User: What surface does this minibinder cover on its target, a secondary thiamine-phosphate synthase enzyme from Alphaproteobacteria?

Target: MHTVFDLTTRGAGLYEFTADIARWLALSRVQDGVLTLFVQHTSCSLLIQENADPDVQRDLQAFFHRLVPPTTDPAMSYLKHTYEGPDDMPAHIKAAMMPVSLSVPVHAGRMMLGTWQGIYLFEHRNAPHVRHVVAALTGGLGDENELV

Starting binder: QSERDRLIMKIADKIVKKLKKIYNKISKIIDKIYKKLAKKVIKILKKAGASKKELEKALEKLYRIYKKIKKELKAALTEAQLDVYAAAGKLMQ

Backbone model:
Amino acid sequence: MHTVFDLTTRGAGLYEFTADIARWLALSRVQDGVLTLFVQHTSCSLLIQENADPDVQRDLQAFFHRLVPPTTDPAMSYLKHTYEGPDDMPAHIKAAMMPVSLSVPVHAGRMMLGTWQGIYLFEHRNAPHVRHVVAALTGGLGDENELV
Amino acid sequence: QSERDRLIMKIADKIVKKLKKIYNKISKIIDKIYKKLAKKVIKILKKAGASKKELEKALEKLYRIYKKIKKELKAALTEAQLDVYAAAGKLMQ
């Protein structure tokens, strides 16, 4: 069982979609199993991070921007892939450092997230995008079985 | 049935949206209270002759309390939203 989330981003940053996933889990009626999330892009990433303090998201974005600056920065002059804009190759580098997929256990129809854990798309490009995240459920106890 | 399930999800969506709206209102009130209290702490401690270091330590403690309240409020919102959807899923079985 799977679905695709279309997430609209308004530039670089973290975009929480935990509630959207919980809504889909309710529609799936799966009680127990594993949720796999997979981002279908090379210039954004998936993270589970603290969702209670916006300073955490701001600092994460600031840290990775400093770590991987645009190709216009002299420190990045060794990079050759520059014709798709100054943030394109930096976005690929950031995506290589972070998860492309996440696995979240599901019990009693809920993701087994700890306190303050949220599920985020980390957009690495400055322009707005629509990003596609596949969600797949494996397992489940009888609710999705169509037996003859 | 299909109509019952659609109604259950419509109600769940409305509750989840309302919870977010309530959270936003309470969060803004907490922000305003924190800002007013921080100003009062500054005025009281300066009048009492507190050092810069004493003032900074007091404001840090106030900020930590404020952040803890905000974090606990957010945890309550997230838990409630996930519980609403889990309950909706169970009702549709």

Advisor: It covers a helix and neighboring loops and strands, a surface that mixes charged and nonpolar patches. The binder's first helix reaches target Arg23, Leu27 and Arg29. Its second runs from the acidic target residues Glu16, Glu50, Asp53 and Asp55, past Trp116 and Arg110, to Ala22 and Ala26.

All structures and binding changes here are computed, and none is confirmed by measurement. Each candidate is compared with the reference, the best design so far, initially the starting binder.

User: What does the replacement E56N do?

Advisor: Predicted binding is about the same. Binder position 56, in the second helix, makes no lasting target contact as either glutamate or asparagine, so its charge seems to matter little.

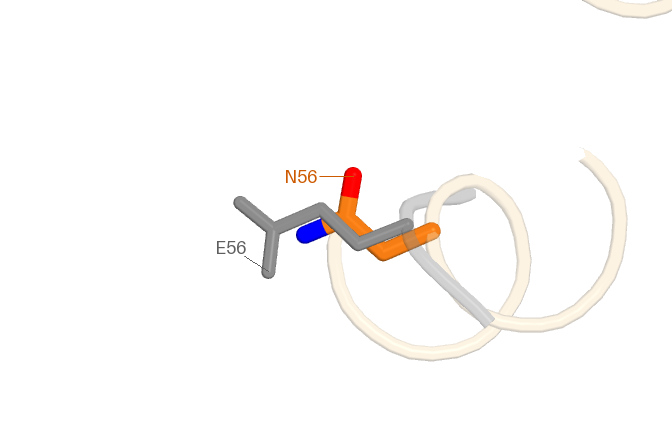
E56N has no target residue near enough to draw; close-ups show old side chains in gray, new ones in orange and target residues in blue. Dashes in these pictures mark polar contacts in a single prediction; the description keeps to bonds found in a majority of the models.

User: And Y85F/Q93W?

Advisor: This candidate is predicted to bind worse. Binder Phe85 rests against target Ala22 and Arg23, as the tyrosine does. At the binder's tip, Gln93 hydrogen-bonds to the backbone of target Arg29 and lies against Gln31, whereas tryptophan only grazes Arg29. That loss may be responsible, but the missing tyrosine hydroxyl could also matter.

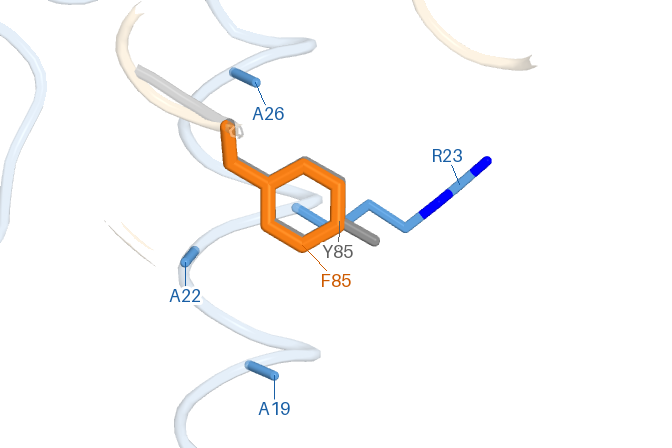
Y85F with target Ala19, Ala22, Arg23 and Ala26.

User: How does K57A/G89N fare?

Advisor: It makes no clear difference to predicted binding. Binder position 57 stays out of contact. Near the second helix's end, Gly89 hardly reaches the target, while Asn89 lies against target Ala26 and Arg29 and hydrogen-bonds to Gln31 and the Val30 backbone. Contacts elsewhere both form and vanish, possibly offsetting this, and the reference stands.

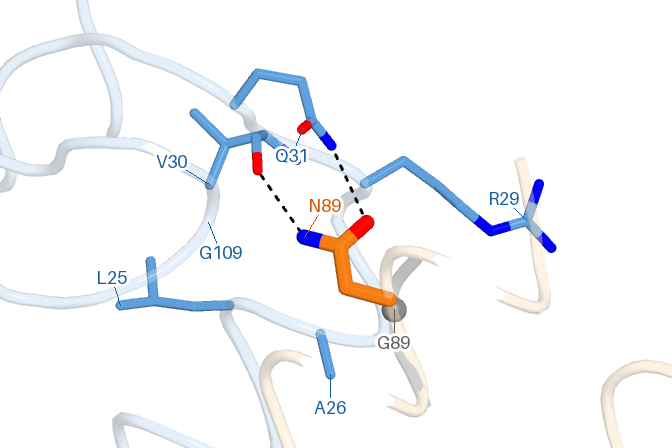
G89N with target Ala26, Arg29, Val30 and Gln31.

User: What about E72S?

Advisor: Computed binding is essentially unchanged. Binder Glu72, in the second helix, only brushes target Trp116, so the shorter serine gives up little by losing touch.

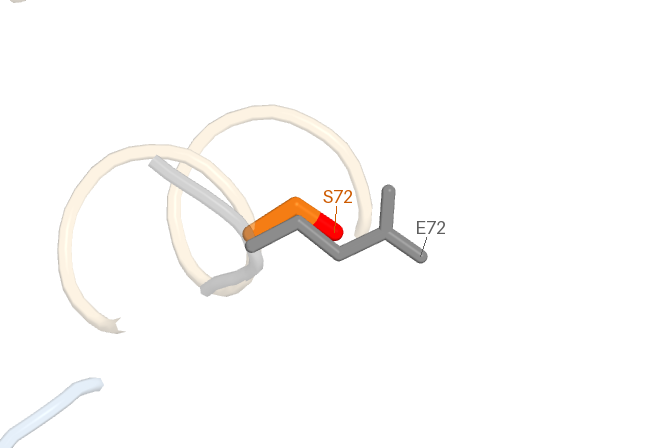
E72S, with no target residue close enough to show.

User: What happens with L82R?

Advisor: The replacement is computed to be unfavorable. Binder Leu82 sits against target Ala22. Arginine instead reaches Leu113 and hydrogen-bonds to the Gln117 backbone. Meanwhile, binder Lys71, Lys74 and Thr78 lose polar links to target Trp116, Glu16 and Asn51, respectively. Accommodating a long, charged side chain may disturb this stretch of helix.

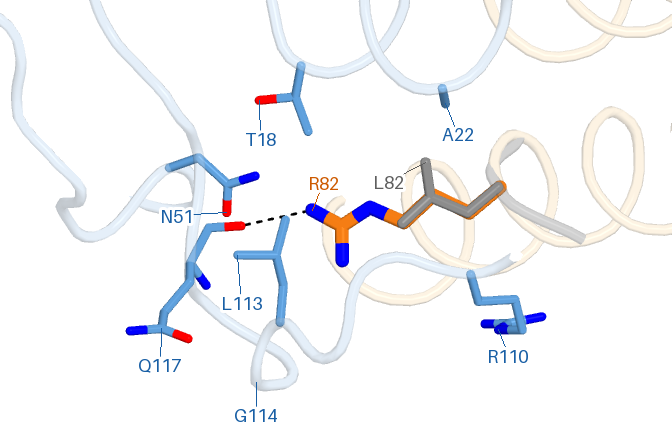
L82R with target Ala22, Arg110, Leu113 and Gln117.

User: And Y63S/E79G?

Advisor: The prediction stays about level. Serine drops binder Tyr63's faint contact with target Asp55. Binder Glu79 forms a salt bridge with target Arg110, which glycine exchanges for a backbone hydrogen bond. Binder Leu82 gains contact with Arg110, while Lys67 and Lys71 lose polar links to target Asp53 and Trp116. The bridge from position 79 appears dispensable here.

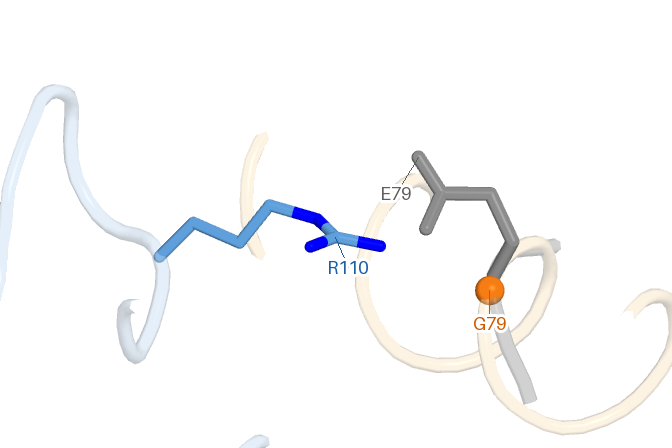
E79G with target Arg110.

User: What does M9L/L82Y give?

Advisor: This pair is predicted to bind far worse. Binder Leu9 keeps methionine's contacts with target Arg23 and Leu27, and Tyr82 touches Arg110 as well as Ala22. However, binder Lys71, Thr78 and Gln93 lose hydrogen bonds to target Trp116, Asn51 and Arg29. The resemblance to L82R suggests that position 82 accommodates larger side chains poorly, though M9L may contribute.

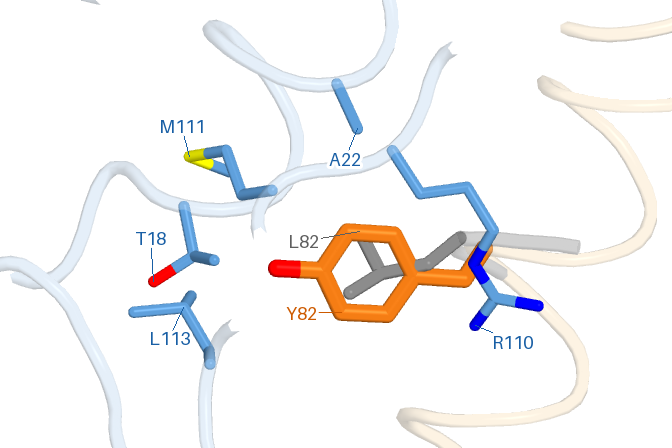
L82Y with target Thr18, Ala22, Arg110 and Leu113.

User: How about E72P?

Advisor: This candidate is predicted to bind better and becomes the reference. Binder Pro72 merely skims target Trp116, like the glutamate. Binder Lys71 loses its backbone hydrogen bond to Trp116 but settles against target Asp53, and Leu82 meets Arg110.

These contacts do not clearly explain the gain. Serine also removes the charge without a predicted benefit, so proline's tendency to bend a helix may be involved.

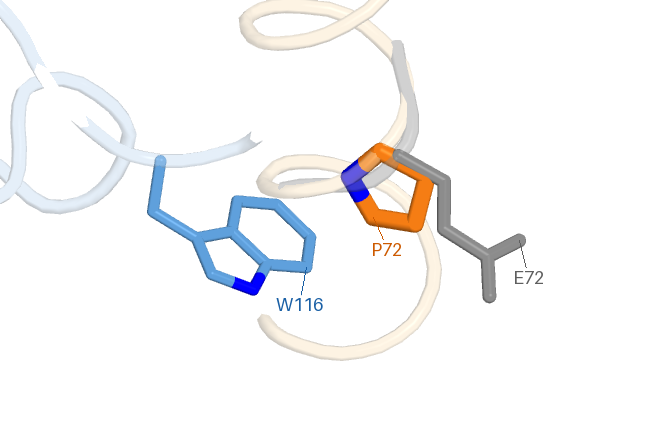
E72P with target Trp116.

User: What about adding K61P?

Advisor: Predicted binding holds steady, so only E72P carries forward. Neither lysine nor proline at binder position 61 keeps a target contact, and proline evidently offers no general advantage along this helix.

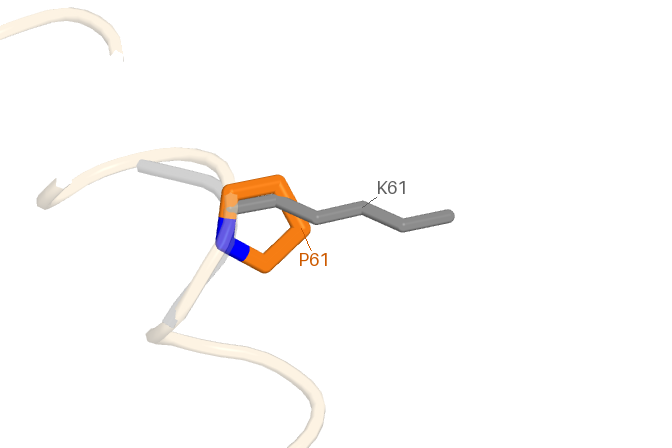
K61P, with no target residue within drawing range.

User: And Y63N/G89Y?

Advisor: The pair is computed to be roughly neutral. In this reference, binder Tyr63 hydrogen-bonds to target Asp55, a bond asparagine loses. Binder Tyr89 spreads over target Ala26, Ser28, Val30, Ala108 and Gly109, hydrogen-bonding to Gln31 and the Val30 backbone, while binder Gln93 leaves Gln31. There is room for a ring at position 89, but gains and losses may cancel.

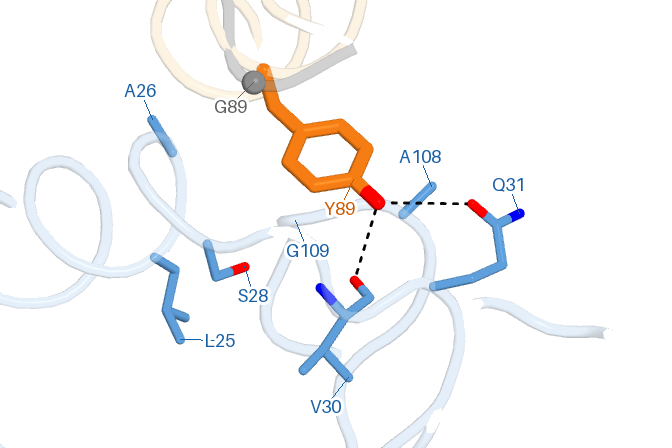
G89Y with target Ala26, Ser28, Val30, Gln31, Ala108 and Gly109.

User: What does Q93N do?

Advisor: It leaves predicted binding much as it is. The shorter binder Asn93 leans on target Arg29, giving up glutamine's hydrogen bond there and its contact with Gln31. Neither seems essential.

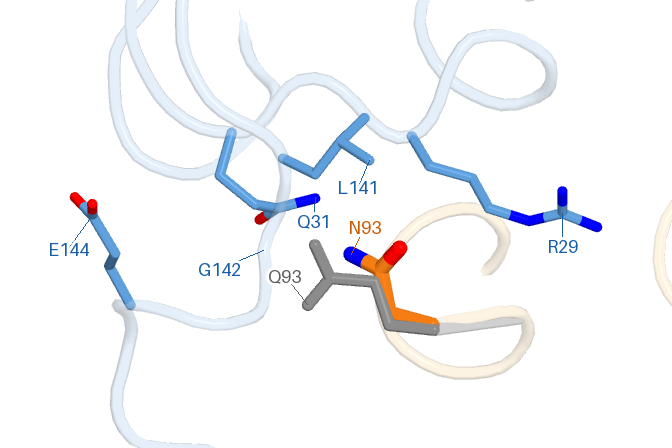
Q93N with target Arg29, Gln31 and Gly142.

User: And Q93L?

Advisor: No real change is predicted. Binder Leu93 lies against target Arg29 and Gln31 without the hydrogen bond, so the tip tolerates a nonpolar residue too. Losing that bond is therefore unlikely to explain the Y85F/Q93W result by itself.

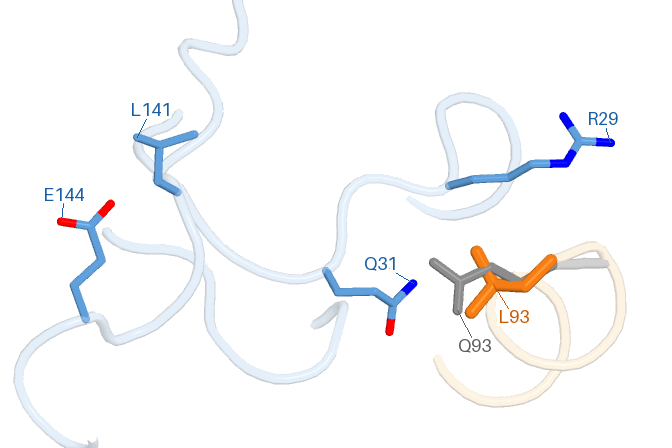
Q93L with target Arg29, Gln31 and Leu141.

User: How does E79H/G89N fare?

Advisor: It is computed to be favorable, and both replacements join E72P in the reference. Binder His79 trades the salt bridge with target Arg110 for a hydrogen bond. It also nestles against Arg110, Leu113 and Thr115 and hydrogen-bonds to the backbones of Gly114 and Thr115. A compact ring with polar nitrogens plausibly suits this loop, which offers both packing surface and exposed backbone.

Binder Asn89 again engages target Ala26, Arg29, Val30 and Gln31, and binder Ala75 gains contact with Thr115. The neutral K57A/G89N result hints that histidine matters more, but neither replacement is isolated.

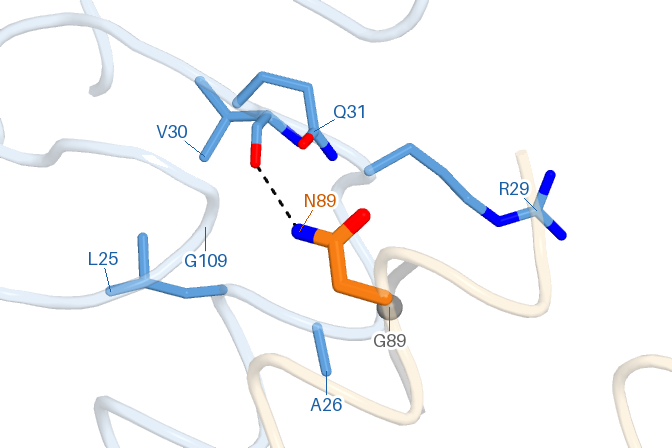
G89N with target Ala26, Arg29, Val30, Gln31 and Gly109.

User: What about Q81L?

Advisor: Computed binding is similar to the reference's. Glutamine and leucine at binder position 81 both just graze target Ala19, leaving little surface for a nonpolar side chain to bury. Neighboring Leu82 gains contact with target Leu113, without evident benefit.

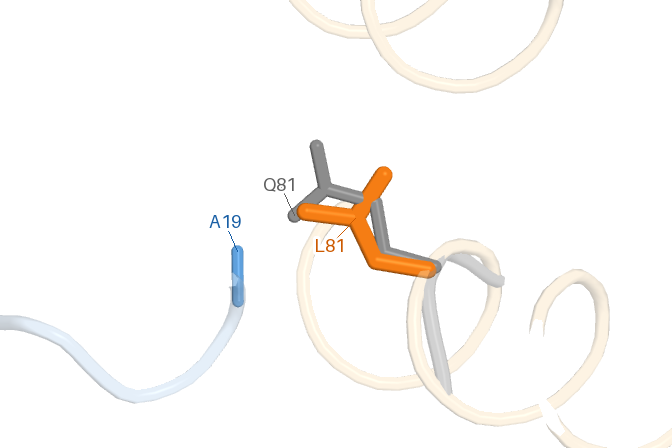
Q81L with target Ala19.

User: What does Q93N do in this reference?

Advisor: It is predicted to bind about equally well. Here binder Asn93 keeps the hydrogen bond to the backbone of target Arg29 and rests against that residue instead of Gln31. Gln93 stays.

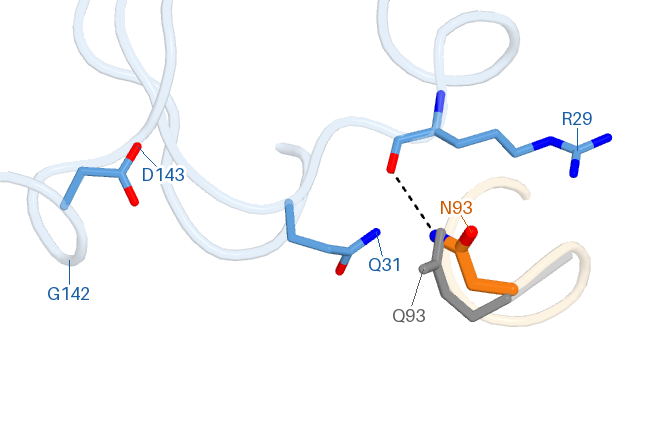
Q93N with target Arg29, Gln31, Gly142 and Asp143.

User: And A58G?

Advisor: The prediction hardly moves. Glycine generally loosens helices, but binder position 58 has no persistent target contact with either residue.

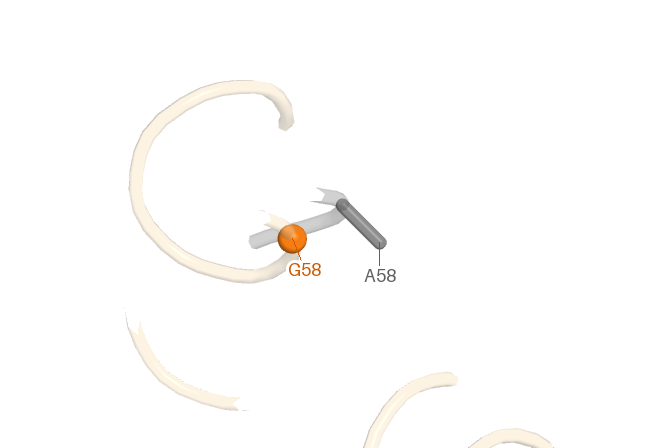
A58G, with no target residue nearby to draw.

User: Which design is best overall?

Advisor: The one carrying E72P/E79H/G89N. It is predicted to bind better than the starting binder, and its interface is modelled with confidence.

Final binder: QSERDRLIMKIADKIVKKLKKIYNKISKIIDKIYKKLAKKVIKILKKAGASKKELEKALEKLYRIYKKIKKPLKAALTHAQLDVYAAANKLMQ

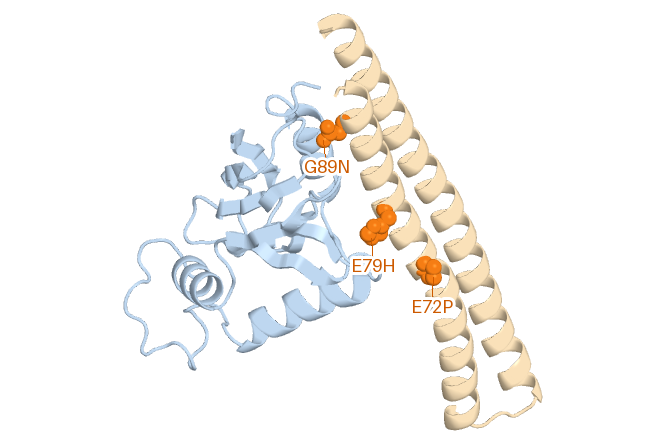
The final complex, with the target pale blue, the binder pale orange and side chains that differ from the start as orange spheres.

User: What does this target want from a binder?

Advisor: The predictions favor complementary charges around a snug center. Binder Lys67, Lys71 and Lys74 meet the target's acidic patch, while binder Asp5, Asp13 and Asp83 pair with target Arg29, Arg23 and Arg110. Binder Thr78 hydrogen-bonds to target Asn51, and Met9, Ala75 and Tyr85 supply packing. Most of these roles are inferred from contacts alone.

Among the replacements, the predictions favor proline at binder position 72, and histidine at 79 together with asparagine at 89, both able to hydrogen-bond to the target's loop backbone. Position 82 appears best left a moderately sized, nonpolar leucine. Avoid L82R and the pairs M9L/L82Y and Y85F/Q93W. Position 93 accepts glutamine, asparagine or leucine, and the replacements at noncontacting positions bring no predicted gain.